# Side-chain substitutions in a minibinder against a tetratricopeptide repeat protein

The target is a tetratricopeptide repeat protein from Gallionellaceae.

Target sequence: MSDQITITLYKERLNADSSDIDAALALGNYYYDEGNAAQAIVYYRIALDINPDLPGVRTDLGAMYWRNENLSQAEQAFRDVIAKDSSFGQAYINLGFLIQNAKGDLVGARAVWQKMLDLNPEHEMASKARELLKQTGATIN

Starting minibinder: RRRRRRRRRRRRRRRFDRRELERMYRRLQRRYRRLEGGSGSSSSSSSSSSELYRIRSALQMLRVYLSDDDDDDSFFDSVLWTLLDQLRE

A model of the two together, with the target as the first chain:
């Protein structure tokens, strides 16, 4: 009936089977949506220990590290996604924002967004990267 | 060009109403101008600089979202929530 009942059932599933990735992901997504970054990190890491090749989950883990003010781990998570899957556009967008926000490094952020376009010009997020470069190009001058 | 309509893949996250995003944009824009050119106090400290960077990032992302005629909200999930939460009170 309530979210608490559902969360308890997922925790019991994961306790009974530590390789139940669907339960780990459901818990991670729940805490993500609740704004509880610390708990989302716990369960996303469990999911990635079970299957390390989930770029969407690793990107969400990076966002939760950032929300939890773990900036170095957030950056590493986004860079790990890019290193394994150079076509995962969301990781470039997020990494560029992290560089700009955490370091005040607009040139570095633009370089990351430009690299996404250079490698993936037909990507569904290409229009967003182009818009970011257009907006920040005016700021530089 | 392919629009992605995946109601379940977006998880159960809140979707922002466009009018709400426009109001947020205008409020953040005014807040940014006050902090940037405010009373002219020489050095309000590092906390003002950090807030300016966060507001700038949120304004940039909101401009991208508001200029996009595509309803794909996967872009919001990772960063927009983080930036907006950091700017709440």
């Amino acid at each position: 009936m309530s979210d608490q009942i559902t969360i308890t059932l997922y925790k019991e599933r994961l306790n009974a089977d530590s390789s139940d990735i669907d339960a780990a992901l459901a818990l991670g997504n729940y805490y993500y949506d609740e704004g509880n970054a610390a708990q989302a990190i716990v369960y996303y890491r469990i999911a990635l220990d079970i299957n390390p090749d989930l770029p969407g989950v690793r990107t969400d883990l990076g966002a939760m590290y950032w929300r939890n003010e773990n900036l170095s781990q957030a950056e590493q998570a986004f860079r790990d996604v890019i290193a394994k899957d150079s076509s995962f556009g969301q990781a470039y967008i997020n990494l560029g924002f992290l560089i700009q926000n955490a370091k005040g490094d607009l040139v570095g952020a633009r370089a990351v967004w430009q690299k996404m376009l250079d490698l993936n010009p037909e990507h569904e997020m290409a229009s967003k990267a182009r818009e970011l470069l257009k907006q920040t190009g005016a700021t530089i001058n | 060009r392919r629009r992605r309509r995946r109601r379940r893949r977006r998880r159960r996250r809140r979707r922002f109403d466009r009018r709400e995003l426009e109001r947020m944009y205008r409020r953040l824009q005014r807040r940014y101008r006050r902090l940037e050119g405010g009373s002219g106090s020489s050095s309000s400290s590092s906390s003002s600089s950090s807030e300016l960077y966060r507001i700038r990032s949120a304004l940039q992302m909101l401009r991208v979202y508001l200029s996009d005629d595509d309803d794909d909200d996967s872009f919001f999930d990772s960063v927009l929530w983080t930036l907006l939460d950091q700017l709440r009170e």

All structures and binding effects described here are computational predictions, not measurements.

## Peripheral positions and loops

The first variant, R88G, removes an arginine in the binder's helix 4 that has no stable contact with the target. Predicted affinity holds. Glycine makes no contact either, and although the binder repositions, this side chain appears dispensable.

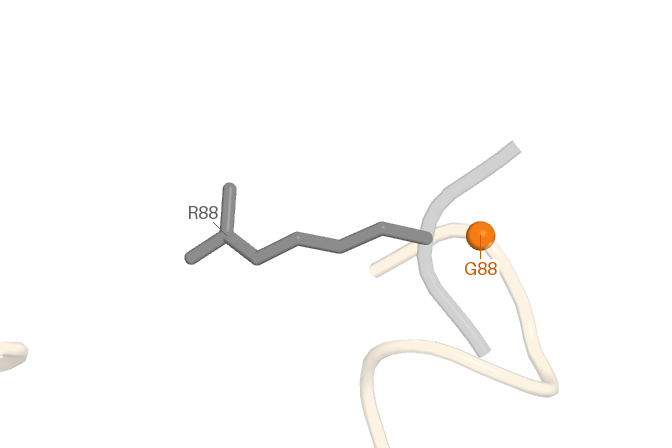
R88G, with the old side chain gray and the new residue orange; target residues, blue in these close-ups, are too distant to appear. These views use one predicted model apiece and draw its polar contacts as dashes; some don't hold up in repeat predictions, and the text doesn't count them.

R13L replaces a loop arginine that lies against the target's Tyr32 and forms a salt bridge with its Asp33. Modelled binding is essentially unchanged. Leucine keeps the tyrosine contact but loses the bridge, perhaps cheaply because the binder's Arg12 also pairs with Asp33.

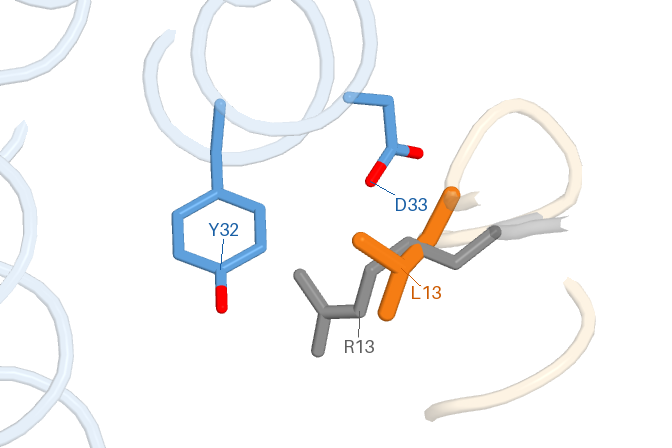
R13L beside the target's Tyr32 and Asp33.

F75L alters the loop between helices 3 and 4, where phenylalanine rests against the target's Ile93, Met125 and Lys128. The model estimates no real change in binding. Leucine meets the target's Thr59 and Gln90 instead, and these contacts may compensate for those lost.

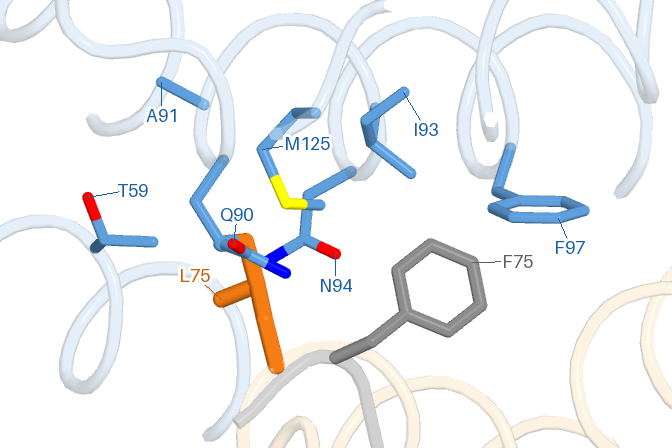
F75L with the target's Thr59, Gln90, Ile93 and Met125.

## Helix 3 and the target's C-terminal region

R63G removes a helix 3 arginine that leans on the target's Gln135 and hydrogen-bonds to it. Against the baseline, still the starting design, predicted binding is judged equivalent. Glycine only grazes Gln135, but the binder shifts and gains contacts through helix 4, possibly offsetting the loss.

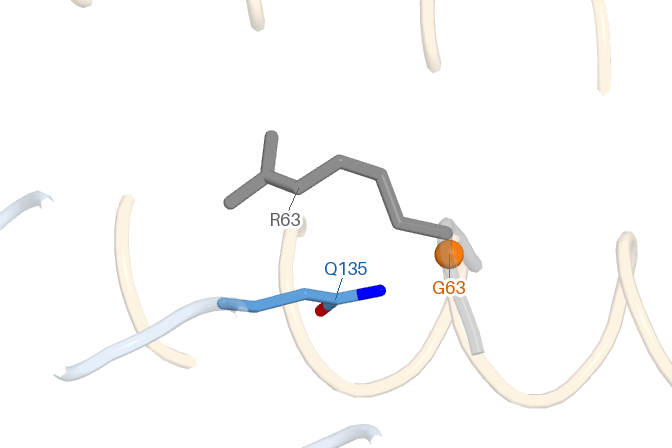
R63G next to the target's Gln135.

Q60I, also in helix 3, replaces a glutamine that touches the target's Phe97 and hydrogen-bonds to its Gln100. Predicted binding improves greatly, and this variant becomes the baseline. Isoleucine retains Phe97 and reaches the target's Thr136 and Ile140, while the shifted pose brings the binder's Tyr53 against the target's Lys103. A branched hydrocarbon probably suits this largely nonpolar site better than an amide, which is costly to strip of water.

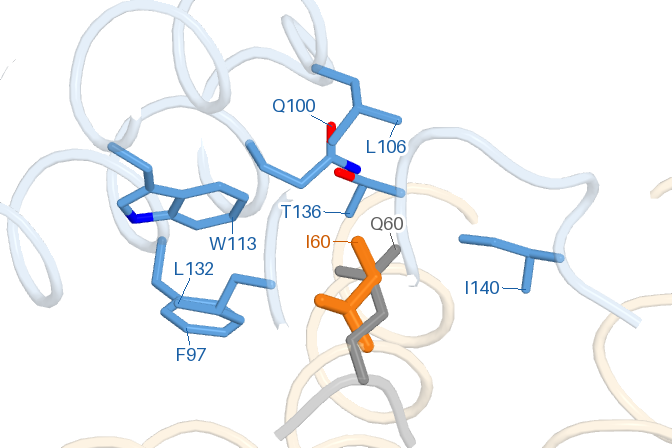
Q60I among the target's Phe97, Gln100, Leu132, Thr136 and Ile140.

R63G is now tested alongside Ile60, with the arginine still bonded to the target's Gln135. The predicted change is neutral. Glycine hydrogen-bonds to Gln135 through its backbone, again suggesting that the long side chain is unnecessary.

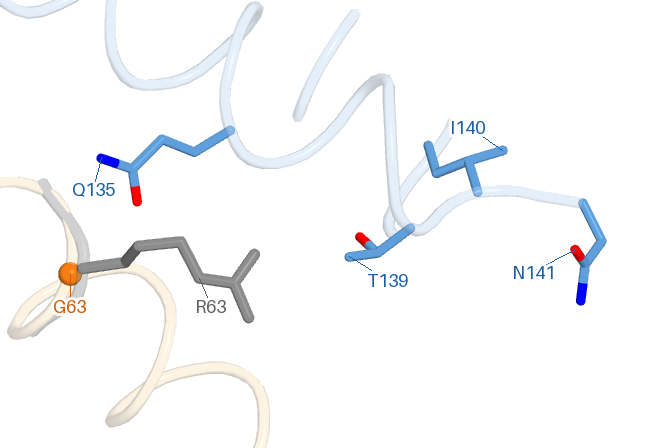
R63G near the target's Gln135, Thr139 and Ile140.

S67A removes a hydroxyl at the end of helix 3, where serine only brushes the target's Glu131. Computed affinity holds. Alanine is equally marginal, so in this pose there seems little to lose.

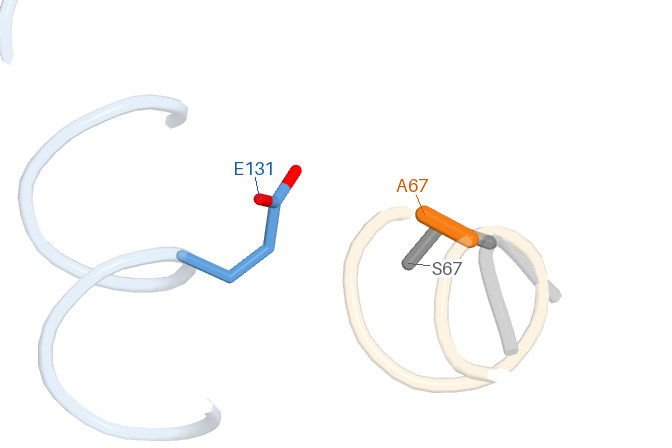
S67A opposite the target's Glu131.

The next variant combines R63A, at the arginine bonded to the target's Gln135, with F76L, at a loop phenylalanine touching the target's Ile93 and Lys128. Modelled binding stays about level. Ala63 still meets Gln135, and Leu76 keeps only Lys128. The binder's Asp85 also loses its salt bridge to the target's Arg67, apparently without net cost.

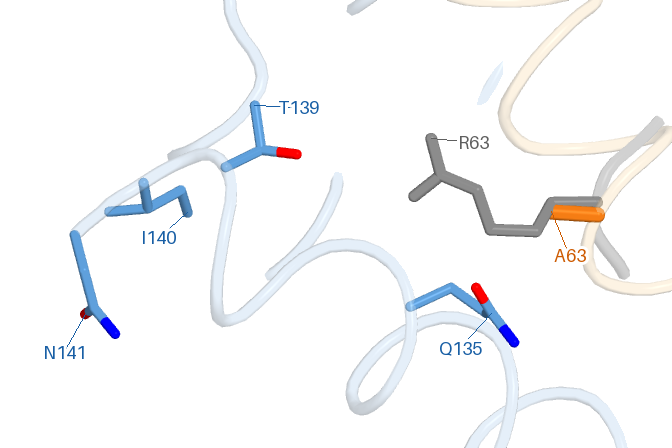
R63A near the target's Gln135 and Thr139.

## Contacts around the target's Asn101 and Trp66

Q86H replaces a helix 4 glutamine that hydrogen-bonds to the target's Asn101. The model estimates that binding is unaffected. Histidine finds no lasting partner, which suggests that the original bond contributes little.

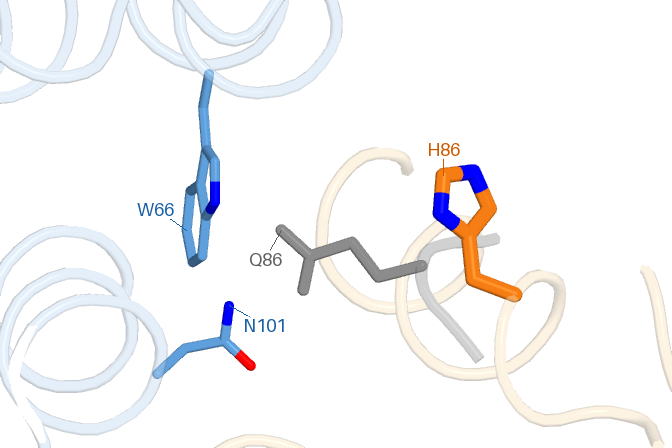
Q86H with the target's Trp66 and Asn101.

S57Y and F75S are introduced together. In helix 3, Ser57 sits against the target's Asn101 and hydrogen-bonds to its backbone; in the loop, Phe75 contacts the target's Gln90, Ile93, Met125 and Lys128. Predicted binding is judged far worse. The variant has no reliable placement, so its contacts cannot be read. Tyrosine may crowd a site suited to serine, or Ser75 may give up nonpolar contact that leucine could still supply; their effects cannot be separated.

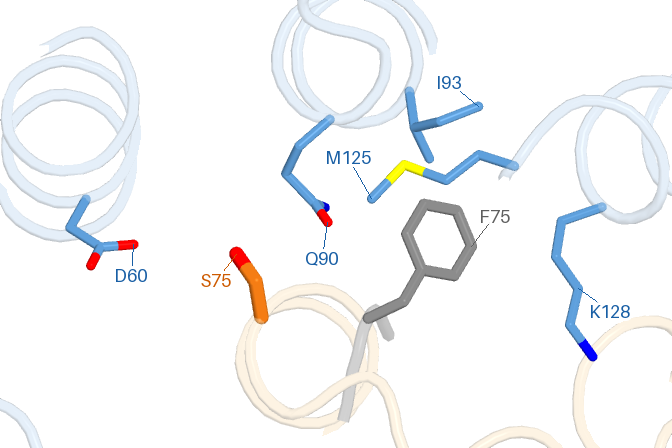
F75S, laid onto the baseline pose, with the target's Gln90, Ile93, Met125 and Lys128.

R54H changes a helix 3 arginine that scarcely reaches the target's Asn101, and the accompanying T82A changes a helix 4 threonine lying against the target's Trp66. Predicted binding improves, and both substitutions join Ile60 in the baseline. His54 settles against Asn101, and Ala82 against the target's Arg67. As the pose shifts, the binder's Arg56 gains hydrogen bonds to the target's Gln100 and the backbone of its Gly104. The smaller side chains may permit this seating, but neither can be credited alone.

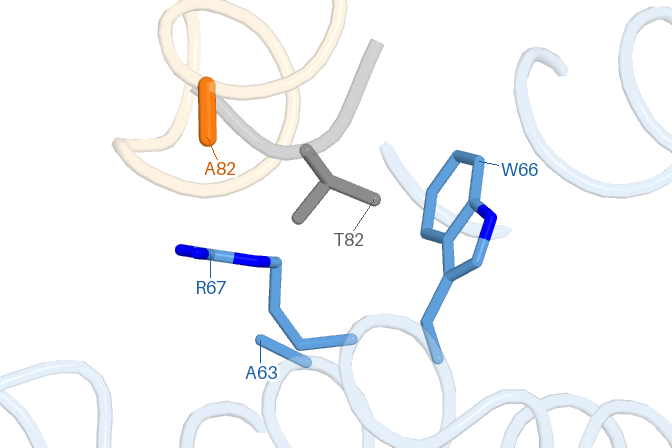
T82A with the target's Ala63, Trp66 and Arg67.

L83F enlarges a helix 4 leucine that rests on the target's Trp66. The prediction is a large setback. Phenylalanine contacts the target's Asn101 instead, and the binder's Tyr53 parts from the target's Asn101 and Lys103. The rigid ring probably cannot fit where leucine does, disturbing the neighbouring helix as well.

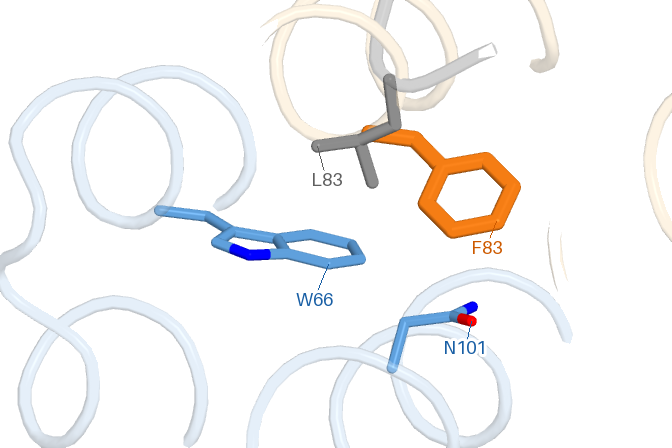
L83F with the target's Trp66 and Asn101.

Y53N is paired with R63G, both in helix 3. Tyr53 spans the target's Asn101, Lys103 and Gly104 and bonds to its Gln100 through the binder backbone, while Arg63 touches the target's Gln135. Predicted affinity decreases. Asn53 retains only Gly104, Gly63 makes a backbone bond to Gln135, and the binder's Arg56 loses its bonds to Gln100 and Gly104. Since R63G is neutral on earlier baselines, loss of the broad aromatic ring is the likelier cause, though it is not tested alone.

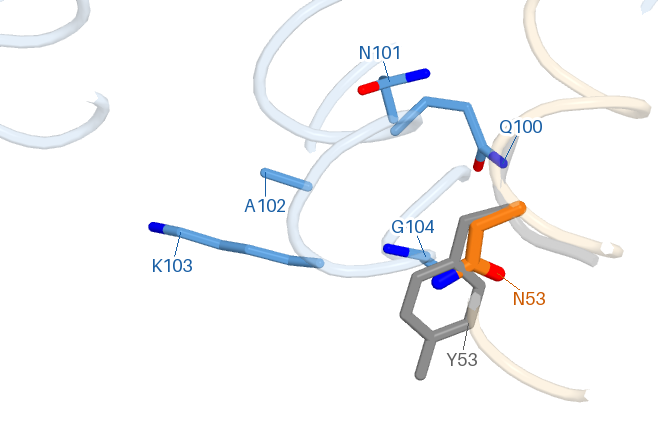
Y53N beside the target's Gln100, Asn101, Lys103 and Gly104.

## The connecting loop and its flanking helices

S67A and F76L are next combined. In the present baseline, Ser67 hydrogen-bonds to the target's Glu131, and Phe76 lies against the target's Phe97. Modelled binding is severely weakened. Ala67 loses its contact, Leu76 only skims the target's Ile93 and Phe97, and the binder's Arg56 releases the target's Gln100. Both substitutions are tolerated in earlier variants, so the hydroxyl, the ring or both may matter only once the pose gives them these partners.

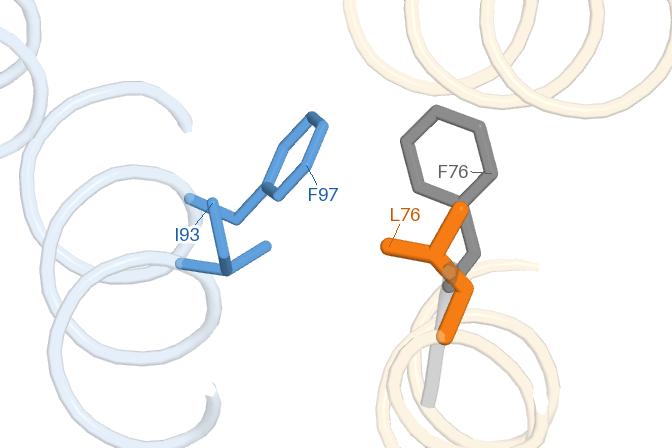
F76L near the target's Ile93 and Phe97.

W81D and A82L change adjacent helix 4 residues: a tryptophan without stable target contact and an alanine touching the target's Arg67. The model estimates greatly diminished binding. Asp81 gains a hydrogen bond to the target's Tyr32 and a salt bridge to Arg67, and Leu82 touches both Arg67 and the target's Trp66. However, the binder's Tyr53 loses the target's Gln100, Lys103 and Gly104. Either substitution might displace the binder, at a cost the local gains do not repay.

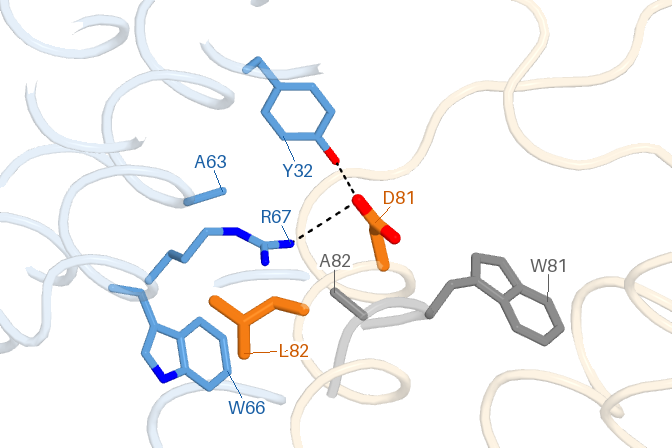
W81D and A82L with the target's Tyr32, Trp66 and Arg67.

D73T replaces a loop aspartate that has no persistent target contact. Predicted binding is judged far worse. Threonine makes no contact either, so local contacts do not explain the result. The pose shifts, and the binder's Tyr53 and Arg56 lose hydrogen bonds to the target's Gln100, perhaps because aspartate helps shape the loop.

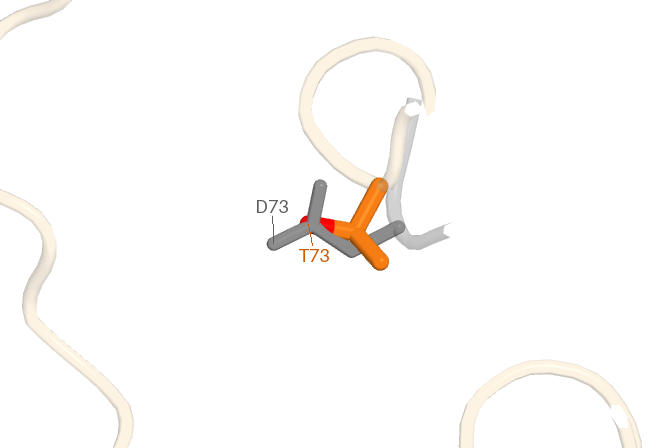
D73T, with no target residue near enough to be drawn.

## Requirements of the target surface

The best design carries R54H, Q60I and T82A. It is predicted to bind far better than the starting design, with a confidently modelled interface.

Best design: RRRRRRRRRRRRRRRFDRRELERMYRRLQRRYRRLEGGSGSSSSSSSSSSELYHIRSALIMLRVYLSDDDDDDSFFDSVLWALLDQLRE

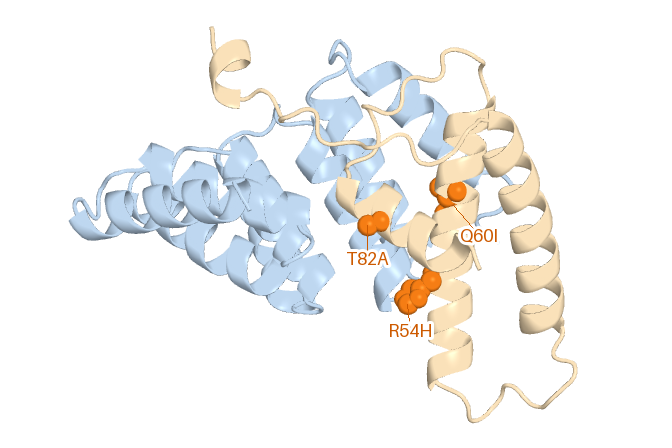
The whole complex, with the target pale blue, the binder pale orange and side chains that differ from the start as orange spheres.

The predictions most clearly favor a branched nonpolar residue at binder position 60, against the target's Phe97 and Thr136. Nearby, they favor aromatic Tyr53, small polar Ser57 and the hydrogen bonds of Arg56, all engaging the target's Gln100 to Gly104 segment. His54 and Ala82 are favored as a pair. Against the target's Trp66, binder position 83 is better served by leucine than by phenylalanine. The connecting loop appears to need nonpolar side chains at 75 and 76, with Ser67 just before it bonding to the target's Glu131, although this evidence comes from paired substitutions.

Binder positions 13, 63, 86 and 88 tolerate the changes tested. The predictions argue against added bulk at 83, and less certainly at 57 and 82, against replacing Asp73 with threonine, and against gaining local contacts at the expense of the binder's hold around the target's Gln100.